# Side-chain swaps in a nanobody against a Bacteroidales DUF4142 protein

A methionine lying between two tyrosines on one face of a helix was the most distinctive residue of this site. The target was a DUF4142 domain-containing protein from Bacteroidales, possibly a single domain of it, and the binder was a nanobody. All structures and outcomes were model predictions rather than measurements, so experiments might show different effects.

Target sequence: MKKLLLSLLTVSLILTSCGGTSPVKFNDTIVEANETISHVSDSYTETLSAAIASGSYESIAAATDSALVKIDAELDIVKALEAPKGAEEFKNAALKTYQDLRAIVEAGRKFTTLTEESSDEEFDKISDEYDAKMDAYNASFEQLVNTQKAYAKGAGYELK

Starting nanobody: DVQLQESGGGLVQAGGSLRLSCAASGSILDFYTVGWWRQAPGKEREFVARILLRALTRLADSVKGRFTISIDSAENTLALQMNRLKPEDTAVYYCFAKDFGLYWGQGTQVTVSS

Structure prediction before any mutation:
Amino acid sequence: MKKLLLSLLTVSLILTSCGGTSPVKFNDTIVEANETISHVSDSYTETLSAAIASGSYESIAAATDSALVKIDAELDIVKALEAPKGAEEFKNAALKTYQDLRAIVEAGRKFTTLTEESSDEEFDKISDEYDAKMDAYNASFEQLVNTQKAYAKGAGYELK
Amino acid sequence: DVQLQESGGGLVQAGGSLRLSCAASGSILDFYTVGWWRQAPGKEREFVARILLRALTRLADSVKGRFTISIDSAENTLALQMNRLKPEDTAVYYCFAKDFGLYWGQGTQVTVSS
């Protein structure tokens, strides 16, 4: 099954031979955080998809809380990172993207308000909101990849 | 690269039926949203139907009760079954899918004659 959430690019070549490895280490830390947050979000999304298919949402509130705790822990790690010179846009795009992932999980919680008595309009409203949060994530992730590429070019390493 | 290819369009008399299909490079189930938009001559593109998270269907009010959207996992396609077609359903129909980005097919013409 294809993951709904995406992995960042990994380092394939270091073009500079001098100085520290801060740009590559910074990139790798962001990539690791992205992998962790994406895995948590993918697992949550699969749980939500299964609940929707079965019509039973009783476990989703607890699953939402558990996912948010894990996402917030990774957000705190990324916030604490000191961005090397020129990496500020890359770091800020990562934070925005992960906040948008968090918003998807929060939107998923709203399915717990639905019952067999809920109207089609109630289902549509919640599903449309969820879809919109996925759109916001997709847009911010595209920007994250762009800022990663721009930083890598300026800092002298290659991505694959 | 995501590629989407529509098929099944054509000319049909009012009251008739058509079934549109959209094939994706890779698995159709890997997208979080798949669906259809249409564009009539001289009009803006309008939403027709979508499936979210493999299960949550939404149809535009103008097509509810006449159109059905589904995923055929065996054929790896998204389908739009269009029944009781009206002349105002005449449009180019576009498949779309969302994952990393928003992807569109090239479109397939549906023409409903009176």
């Amino acid at each position: 099954m294809k993951k709904l959430l995406l992995s960042l690019l990994t380092v394939s070549l270091i073009l500079t031979s001098c100085g520290g490895t801060s740009p590559v280490k910074f990139n790798d830390t962001i990539v690791e955080a992205n992998e962790t947050i994406s895995h948590v979000s993918d697992s949550y999304t699969e749980t939500l998809s299964a609940a929707i298919a079965s019509g039973s949402y009783e476990s989703i509130a607890a699953a939402t809380d558990s996912a948010l705790v894990k996402i917030d822990a990774e957000l705190d790690i990324v916030k604490a990172l000191e961005a090397p010179k020129g990496a500020e846009e890359f770091k800020n795009a990562a934070l925005k993207t992960y906040q948008d992932l968090r918003a998807i999980v929060e939107a998923g919680r709203k399915f717990t308000t639905l019952t067999e008595e809920s109207s089609d309009e109630e289902f549509d409203k919640i599903s449309d909101e969820y879809d919109a949060k996925m759109d916001a994530y997709n847009a911010s992730f595209e920007q994250l990849v762009n800022t990663q590429k721009a930083y890598a070019k300026g800092a002298g390493y290659e991505l694959k | 690269d995501v590629q989407l290819q529509e098929s099944g369009g054509g000319l049909v008399q009012a009251g008739g039926s058509l079934r549109l299909s959209c094939a994706a490079s890779g698995s159709i189930l890997d997208f979080y949203t798949v669906g259809w938009w249409r564009q009539a001559p001289g009009k803006e593109r309008e939403f027709v139907a979508r499936i979210l998270l493999r299960a949550l269907t939404r149809l535009a009010d103008s097509v509810k009760g006449r159109f059905t959207i589904s995923i055929d996992s065996a054929e790896n396609t998204l389908a739009l079954q269009m029944n009781r077609l009206k002349p105002e359903d005449t449009a180019v129909y576009y498949c779309f899918a969302k994952d990393f980005g928003l992807y569109w097919g090239q479109g397939t013409q549906v023409t409903v004659s009176s």

Residues were numbered sequentially along each chain, without an antibody scheme. Each variant was made from, and compared with, the best design so far, called the parent. All swaps were in the binder.

## 1. Positions 53, 56 and 98

The variant with isoleucine in place of Leu53, tyrosine in place of Leu56 and leucine in place of Lys98 showed far poorer predicted binding. In the parent, the CDR2 leucines had touched the target's Tyr130, Ile52 and Phe111, while Lys98 in CDR3 had formed salt bridges with its Asp131 and Asp135. No reliable pose emerged, and no single swap could be blamed.

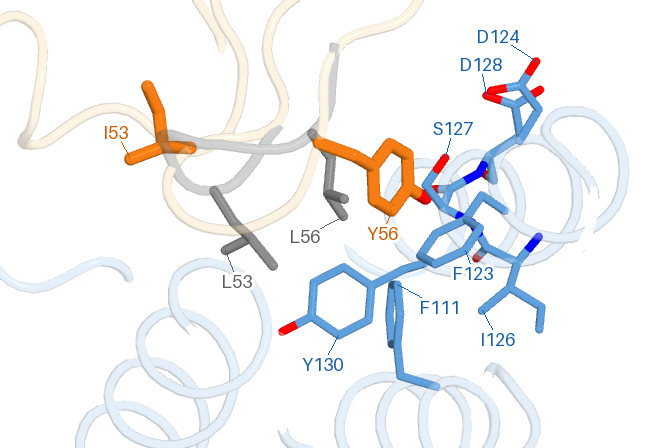
Tyrosine in place of Leu56 and isoleucine in place of Leu53, laid onto the parent's pose near target Phe111, Phe123 and Tyr130, with old side chains gray, new ones orange and target residues blue. Here and below, any dashes link polar atoms that lie close in one sampled model; only those that persist from model to model count as bonds in the text.

## 2. Position 58

The predicted affinity conferred by lysine in place of Arg58 exceeded the parent's. Both CDR2 side chains lay against the target's Asp124 and Asp128 and paired with the latter's charge, so the local contacts did not explain the gain. Elsewhere, binder Tyr32 and Phe100 reached target Leu4, and Tyr32 also met target Thr45. This variant became the parent.

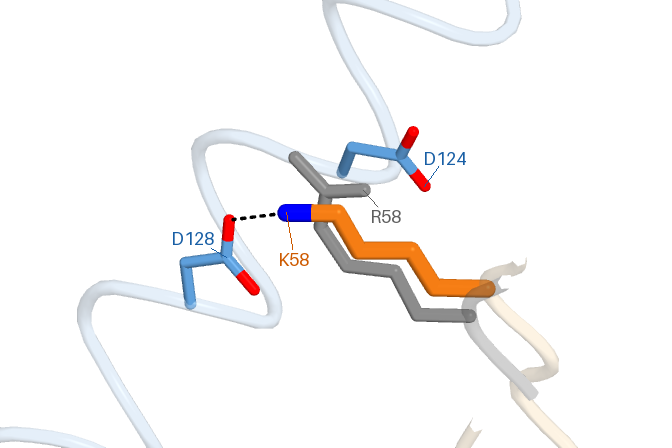
Lysine in place of Arg58, with target Asp124 and Asp128.

## 3. Position 33

Per the model, phenylalanine in place of Thr33 moved binding neither up nor down appreciably. The CDR1 threonine had hydrogen-bonded to the target's Asp131, whereas the ring merely rested against it. Binder Tyr32 took up a hydrogen bond to that aspartate, perhaps compensating. The swap was not kept.

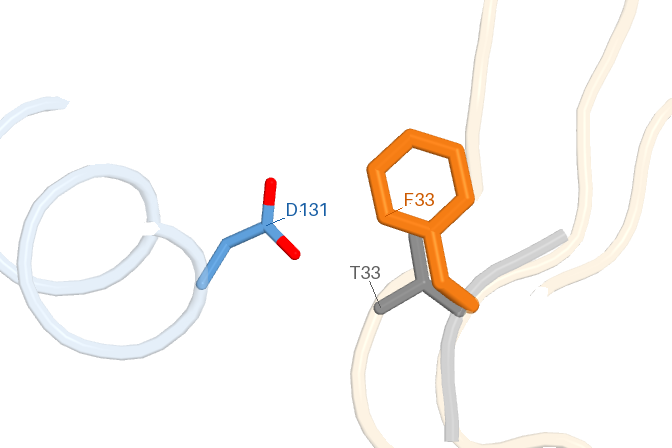
Phenylalanine in place of Thr33, with target Asp131.

## 4. Position 56

With lysine in place of Leu56, engagement of the target was predicted to be severely impaired. The leucine had nestled against the target's Ile52 and Phe111, and the variant could not be placed with confidence. A charged amine was probably too costly to bury on that hydrophobic patch.

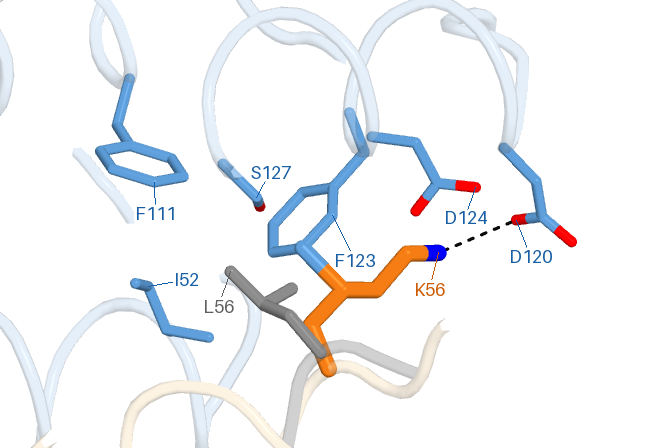
Lysine in place of Leu56, near target Ile52, Phe111 and Phe123.

## 5. Position 101

The variant with leucine in place of Gly101 was much like the parent in predicted binding. The CDR3 glycine had only grazed the target's Asn138, and leucine brushed Asn138 and Glu142, apparently burying too little surface to matter. Glycine stayed.

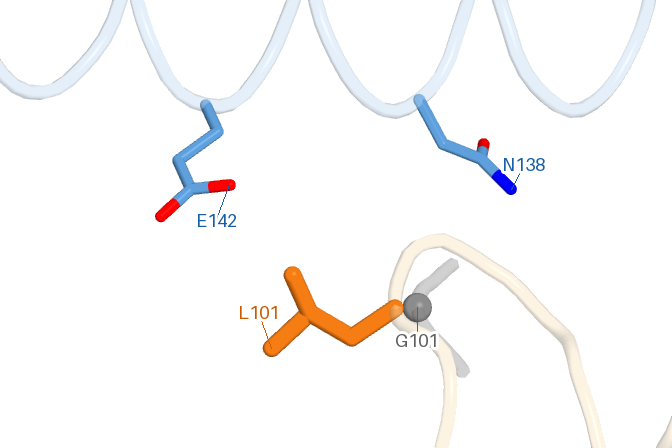
Leucine in place of Gly101, with target Asn138 and Glu142.

## 6. Position 99

Asparagine in place of Asp99 gave better predicted binding. This CDR3 residue gave up a salt bridge with the target's Lys2 and settled against its Leu4, keeping a backbone hydrogen bond to its Asn138. A neutral amide may have suited the leucine's surroundings better than a carboxylate. The swap was carried forward.

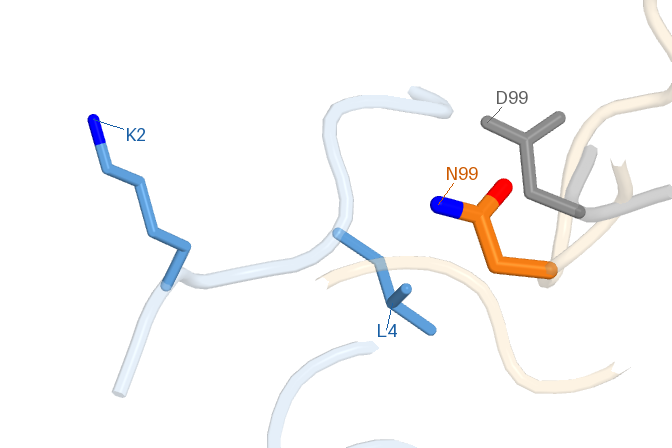
Asparagine in place of Asp99, with target Lys2 and Leu4.

## 7. Positions 53, 54 and 101

With asparagine in place of Leu53, leucine in place of Arg54 and histidine in place of Gly101, predicted affinity trailed far behind the parent's. The pose shifted. Leu53 had filled a hollow lined by the target's Leu48, Ile52, Phe111 and Tyr130, whereas the polar asparagine packed only against its Thr45. Position 54 lost its salt bridge to target Glu46, and position 101 its backbone hydrogen bond to target Asn138. Any of these losses could have contributed.

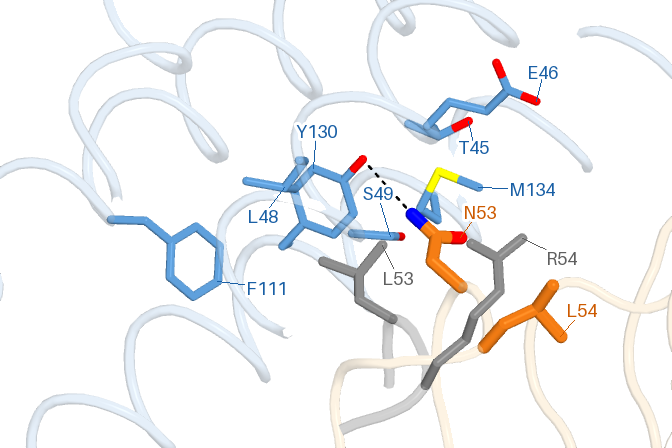
Asparagine in place of Leu53 and leucine in place of Arg54, near target Thr45, Glu46, Leu48 and Tyr130.

## 8. Position 33

Phenylalanine in place of Thr33, now on the Asn99 parent, moved modelled binding downward. The hydrogen bond to target Asp131 again gave way to simple contact, but binder Tyr32 gained no substitute bond this time, and binder Arg54 lost one to target Ser49. The swap's cost seemed to depend on the surrounding design.

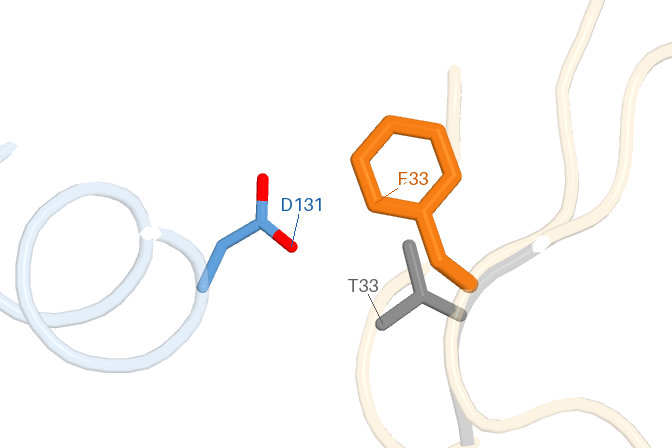
Phenylalanine in place of Thr33, beside target Asp131.

## 9. Positions 32, 54 and 98

When the binder took on tryptophan in place of Tyr32, lysine in place of Arg54 and serine in place of Lys98, its predicted engagement was enhanced. In a shifted pose, the CDR1 indole retained the tyrosine's contacts with target Thr45 and Met134 and its hydrogen bond to Asp42, while newly reaching the target's Ser41, Leu101 and Tyr137. Positions 54 and 98 lost their salt bridges, and binder Arg50 switched from target Asp128 to Asp131. Broader packing may have outweighed the lost charge pairs, although this variant could not apportion credit. All three swaps entered the parent.

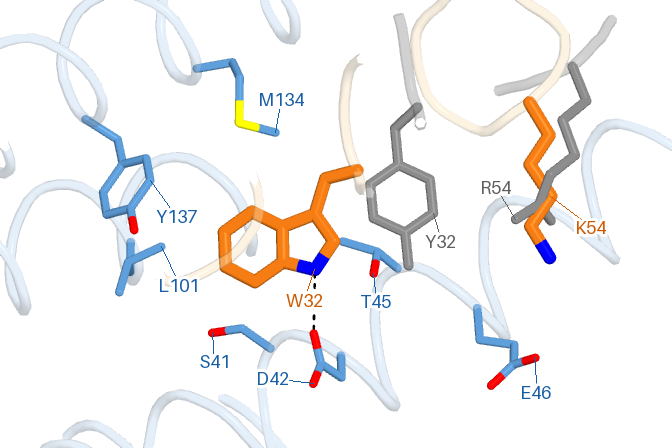
Tryptophan in place of Tyr32 and lysine in place of Arg54, with target Asp42, Glu46, Leu101, Met134 and Tyr137.

## 10. Positions 52, 98 and 99

The variant with phenylalanine in place of Leu52, valine in place of Ser98 and lysine in place of Asn99 was predicted to be a much weaker binder. Leu52 in CDR2 had covered the target's Tyr130, Asp131 and Met134, Ser98 had skimmed its Asn138, and the Asn99 backbone had bonded to its Tyr137. Without a dependable pose, the cause remained unclear.

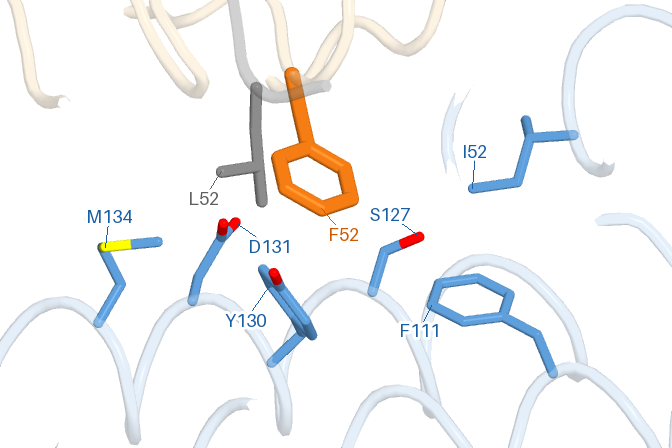
Phenylalanine in place of Leu52, near target Tyr130, Asp131 and Met134.

## 11. Position 52

Phenylalanine in place of Leu52, on its own, showed essentially unchanged predicted binding. The ring stayed on target Tyr130 and Asp131 and exchanged Met134 for Ser127. Its tolerance here suggested that the previous loss had involved the CDR3 swaps. Leucine was retained.

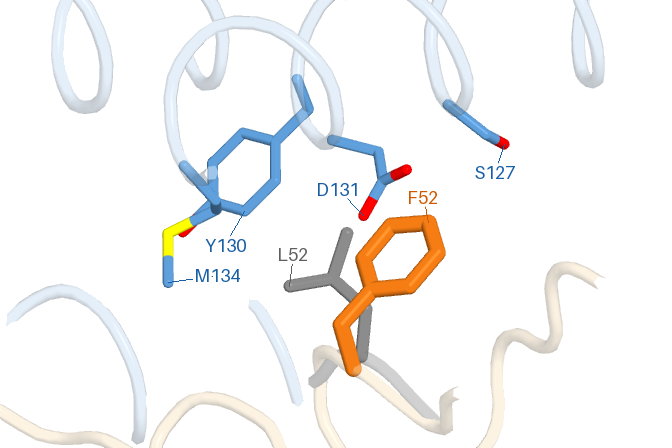
Phenylalanine in place of Leu52, with target Ser127, Tyr130, Asp131 and Met134.

## 12. Position 32

The computed affinity conferred by histidine in place of Trp32 fell far short of the parent's, and no credible pose was found. The smaller, more polar imidazole presumably could not span the target's Thr45, Leu101, Met134 and Tyr137 as the indole had.

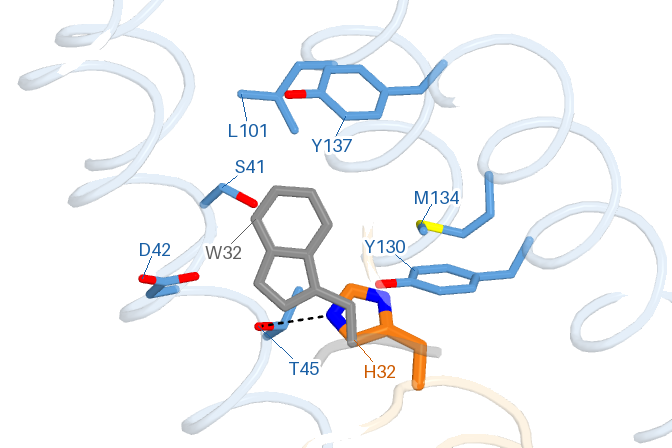
Histidine in place of Trp32, near target Asp42, Leu101, Met134 and Tyr137.

## 13. Position 26

Per the model, valine in place of Gly26 left binding about level with the parent's. Neither residue at this CDR1 position made lasting contact with the target, which probably explained the indifference. The parent was unchanged.

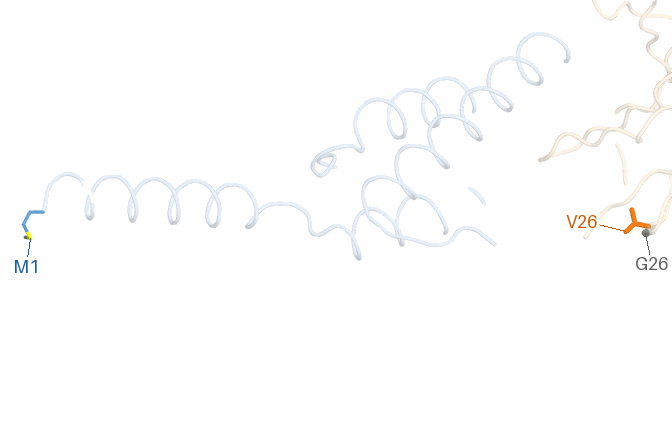
Valine in place of Gly26, with target Met1.

## 14. Positions 98, 100 and 101

With threonine in place of Ser98, histidine in place of Phe100 and valine in place of Gly101, engagement was expected to be greatly impaired. Phe100 in CDR3 had lain against the target's Asn34, Ser38, Leu101 and Phe141. Histidine kept Ser38 and hydrogen-bonded to target Asp42 and Tyr137, but left the hydrophobic pair. Threonine met target Met134, and valine touched target Leu5 but lacked the glycine's backbone bond to Tyr137. Lost aromatic packing was a plausible but unisolated cause.

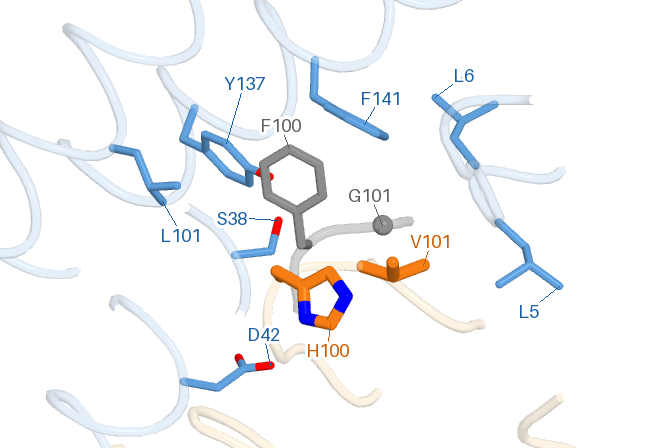
Histidine in place of Phe100 and valine in place of Gly101, near target Leu5, Asp42, Leu101, Tyr137 and Phe141.

## 15. Position 53

The variant with alanine in place of Leu53 was a far weaker predicted binder, with no trustworthy pose. The leucine had fitted among the target's Thr45, Leu48, Ile52 and Tyr130, and a methyl group probably left that hollow mostly empty.

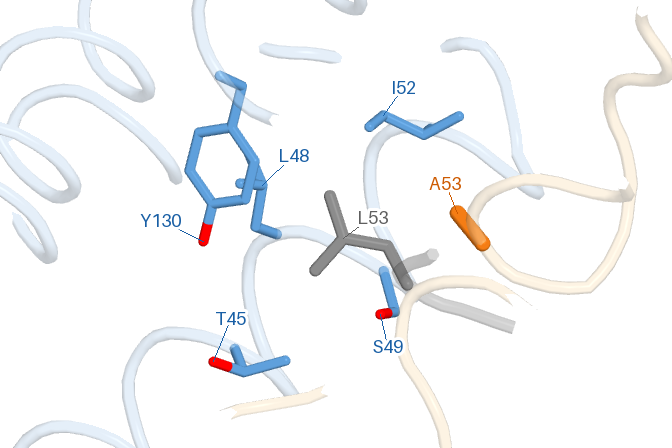
Alanine in place of Leu53, near target Thr45, Leu48, Ile52 and Tyr130.

## 16. Positions 33, 98 and 102

The variant with lysine in place of Thr33, lysine in place of Ser98 and glutamate in place of Leu102 showed much poorer modelled binding. The lysines, at previously marginal positions, formed salt bridges with target Asp131 and Asp135, respectively. However, Leu102 in CDR3 had rested on target Asn138, Phe141 and Glu142, and glutamate, possibly repelled by the last, made no stable contact. The pose moved, and binder Trp32 lost target Ser41, Asp42 and Thr45. The new charge pairs apparently could not compensate.

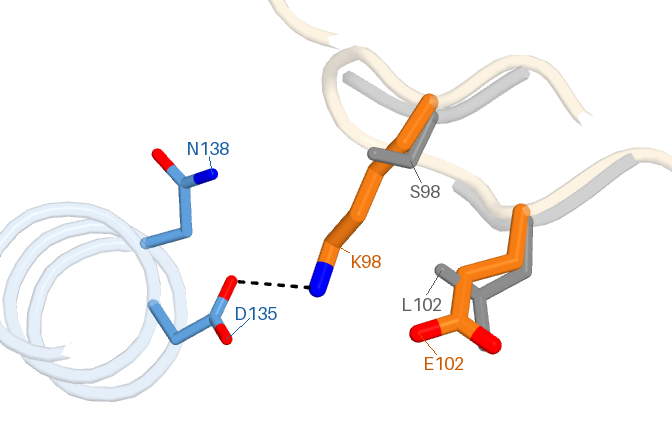
Glutamate in place of Leu102 and lysine in place of Ser98, with the old binder laid onto the new pose near target Asp135 and Asn138.

## 17. Position 53

The predicted affinity conferred by phenylalanine in place of Leu53 trailed the parent's. The ring preserved the leucine's contacts and extended to target Phe111, but binder Trp32 lost target Tyr137, and binder Arg50 and Leu52 no longer packed against target Asp131. The extra bulk may have unseated other parts of the interface.

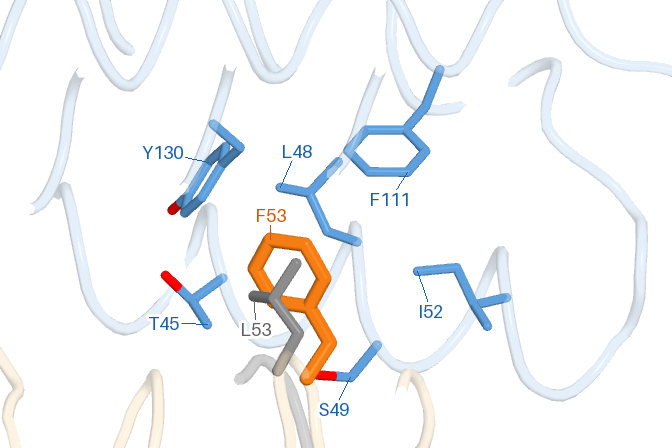
Phenylalanine in place of Leu53, with target Leu48, Ile52, Phe111 and Tyr130.

## 18. Position 32

Tyrosine in place of Trp32 moved modelled binding sharply downward. The pose shifted, and of the indole's partners on the target, tyrosine kept only Thr45. This isolated reversion showed that the parent's predicted binding depended on tryptophan, probably for its reach across the site.

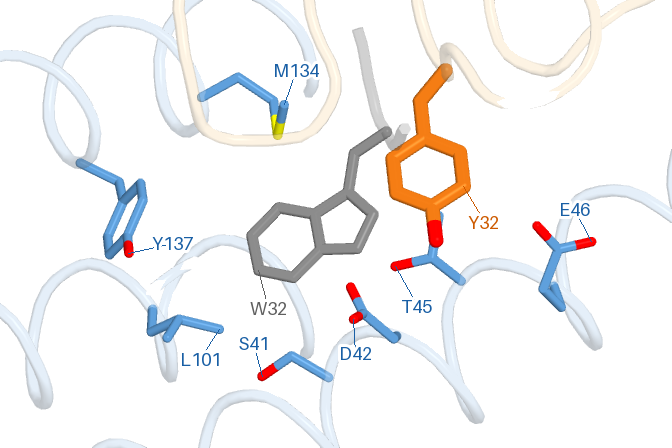
Tyrosine in place of Trp32, near target Thr45, Leu101, Met134 and Tyr137.

## The final design and what the target favored

Variant 9 was the best overall, with a confidently modelled interface and far better predicted binding than the start. It carried Trp32, Lys54, Lys58, Ser98 and Asn99.

Final nanobody: DVQLQESGGGLVQAGGSLRLSCAASGSILDFWTVGWWRQAPGKEREFVARILLKALTKLADSVKGRFTISIDSAENTLALQMNRLKPEDTAVYYCFASNFGLYWGQGTQVTVSS

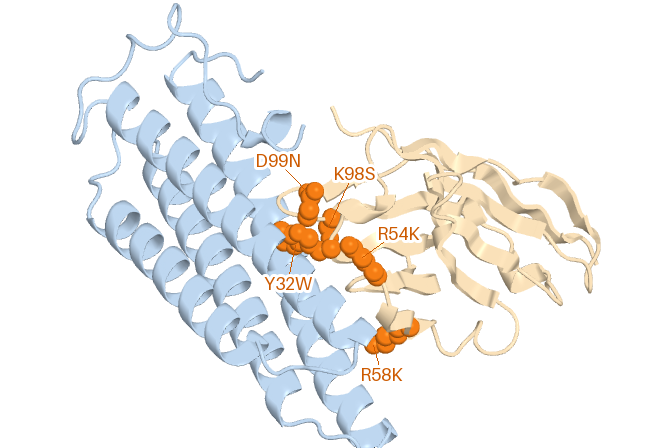
The whole final complex, with the target pale blue, the binder pale orange and side chains that differ from the start as orange spheres.

The predictions favored well-fitted hydrophobic side chains on the target's helices. Binder position 32 needed tryptophan, spanning target Thr45, Leu101, Met134 and Tyr137 and hydrogen-bonding to Asp42. Position 53 did best with leucine among target Leu48, Ile52 and Tyr130, and leucine suited position 56 beside target Ile52 and Phe123. Position 52 accepted leucine or phenylalanine. Binder Phe100 and Leu102 covered target Phe141, although neither was tested alone.

Among polar residues, the models preferred lysine to arginine at binder position 58 and asparagine to aspartate at 99, with binder Arg50 and Lys58 finally pairing with target Asp131. They argued against smaller rings at 32, alanine or phenylalanine at 53, a positive charge at 56, and variants that gained salt bridges while losing hydrophobic packing.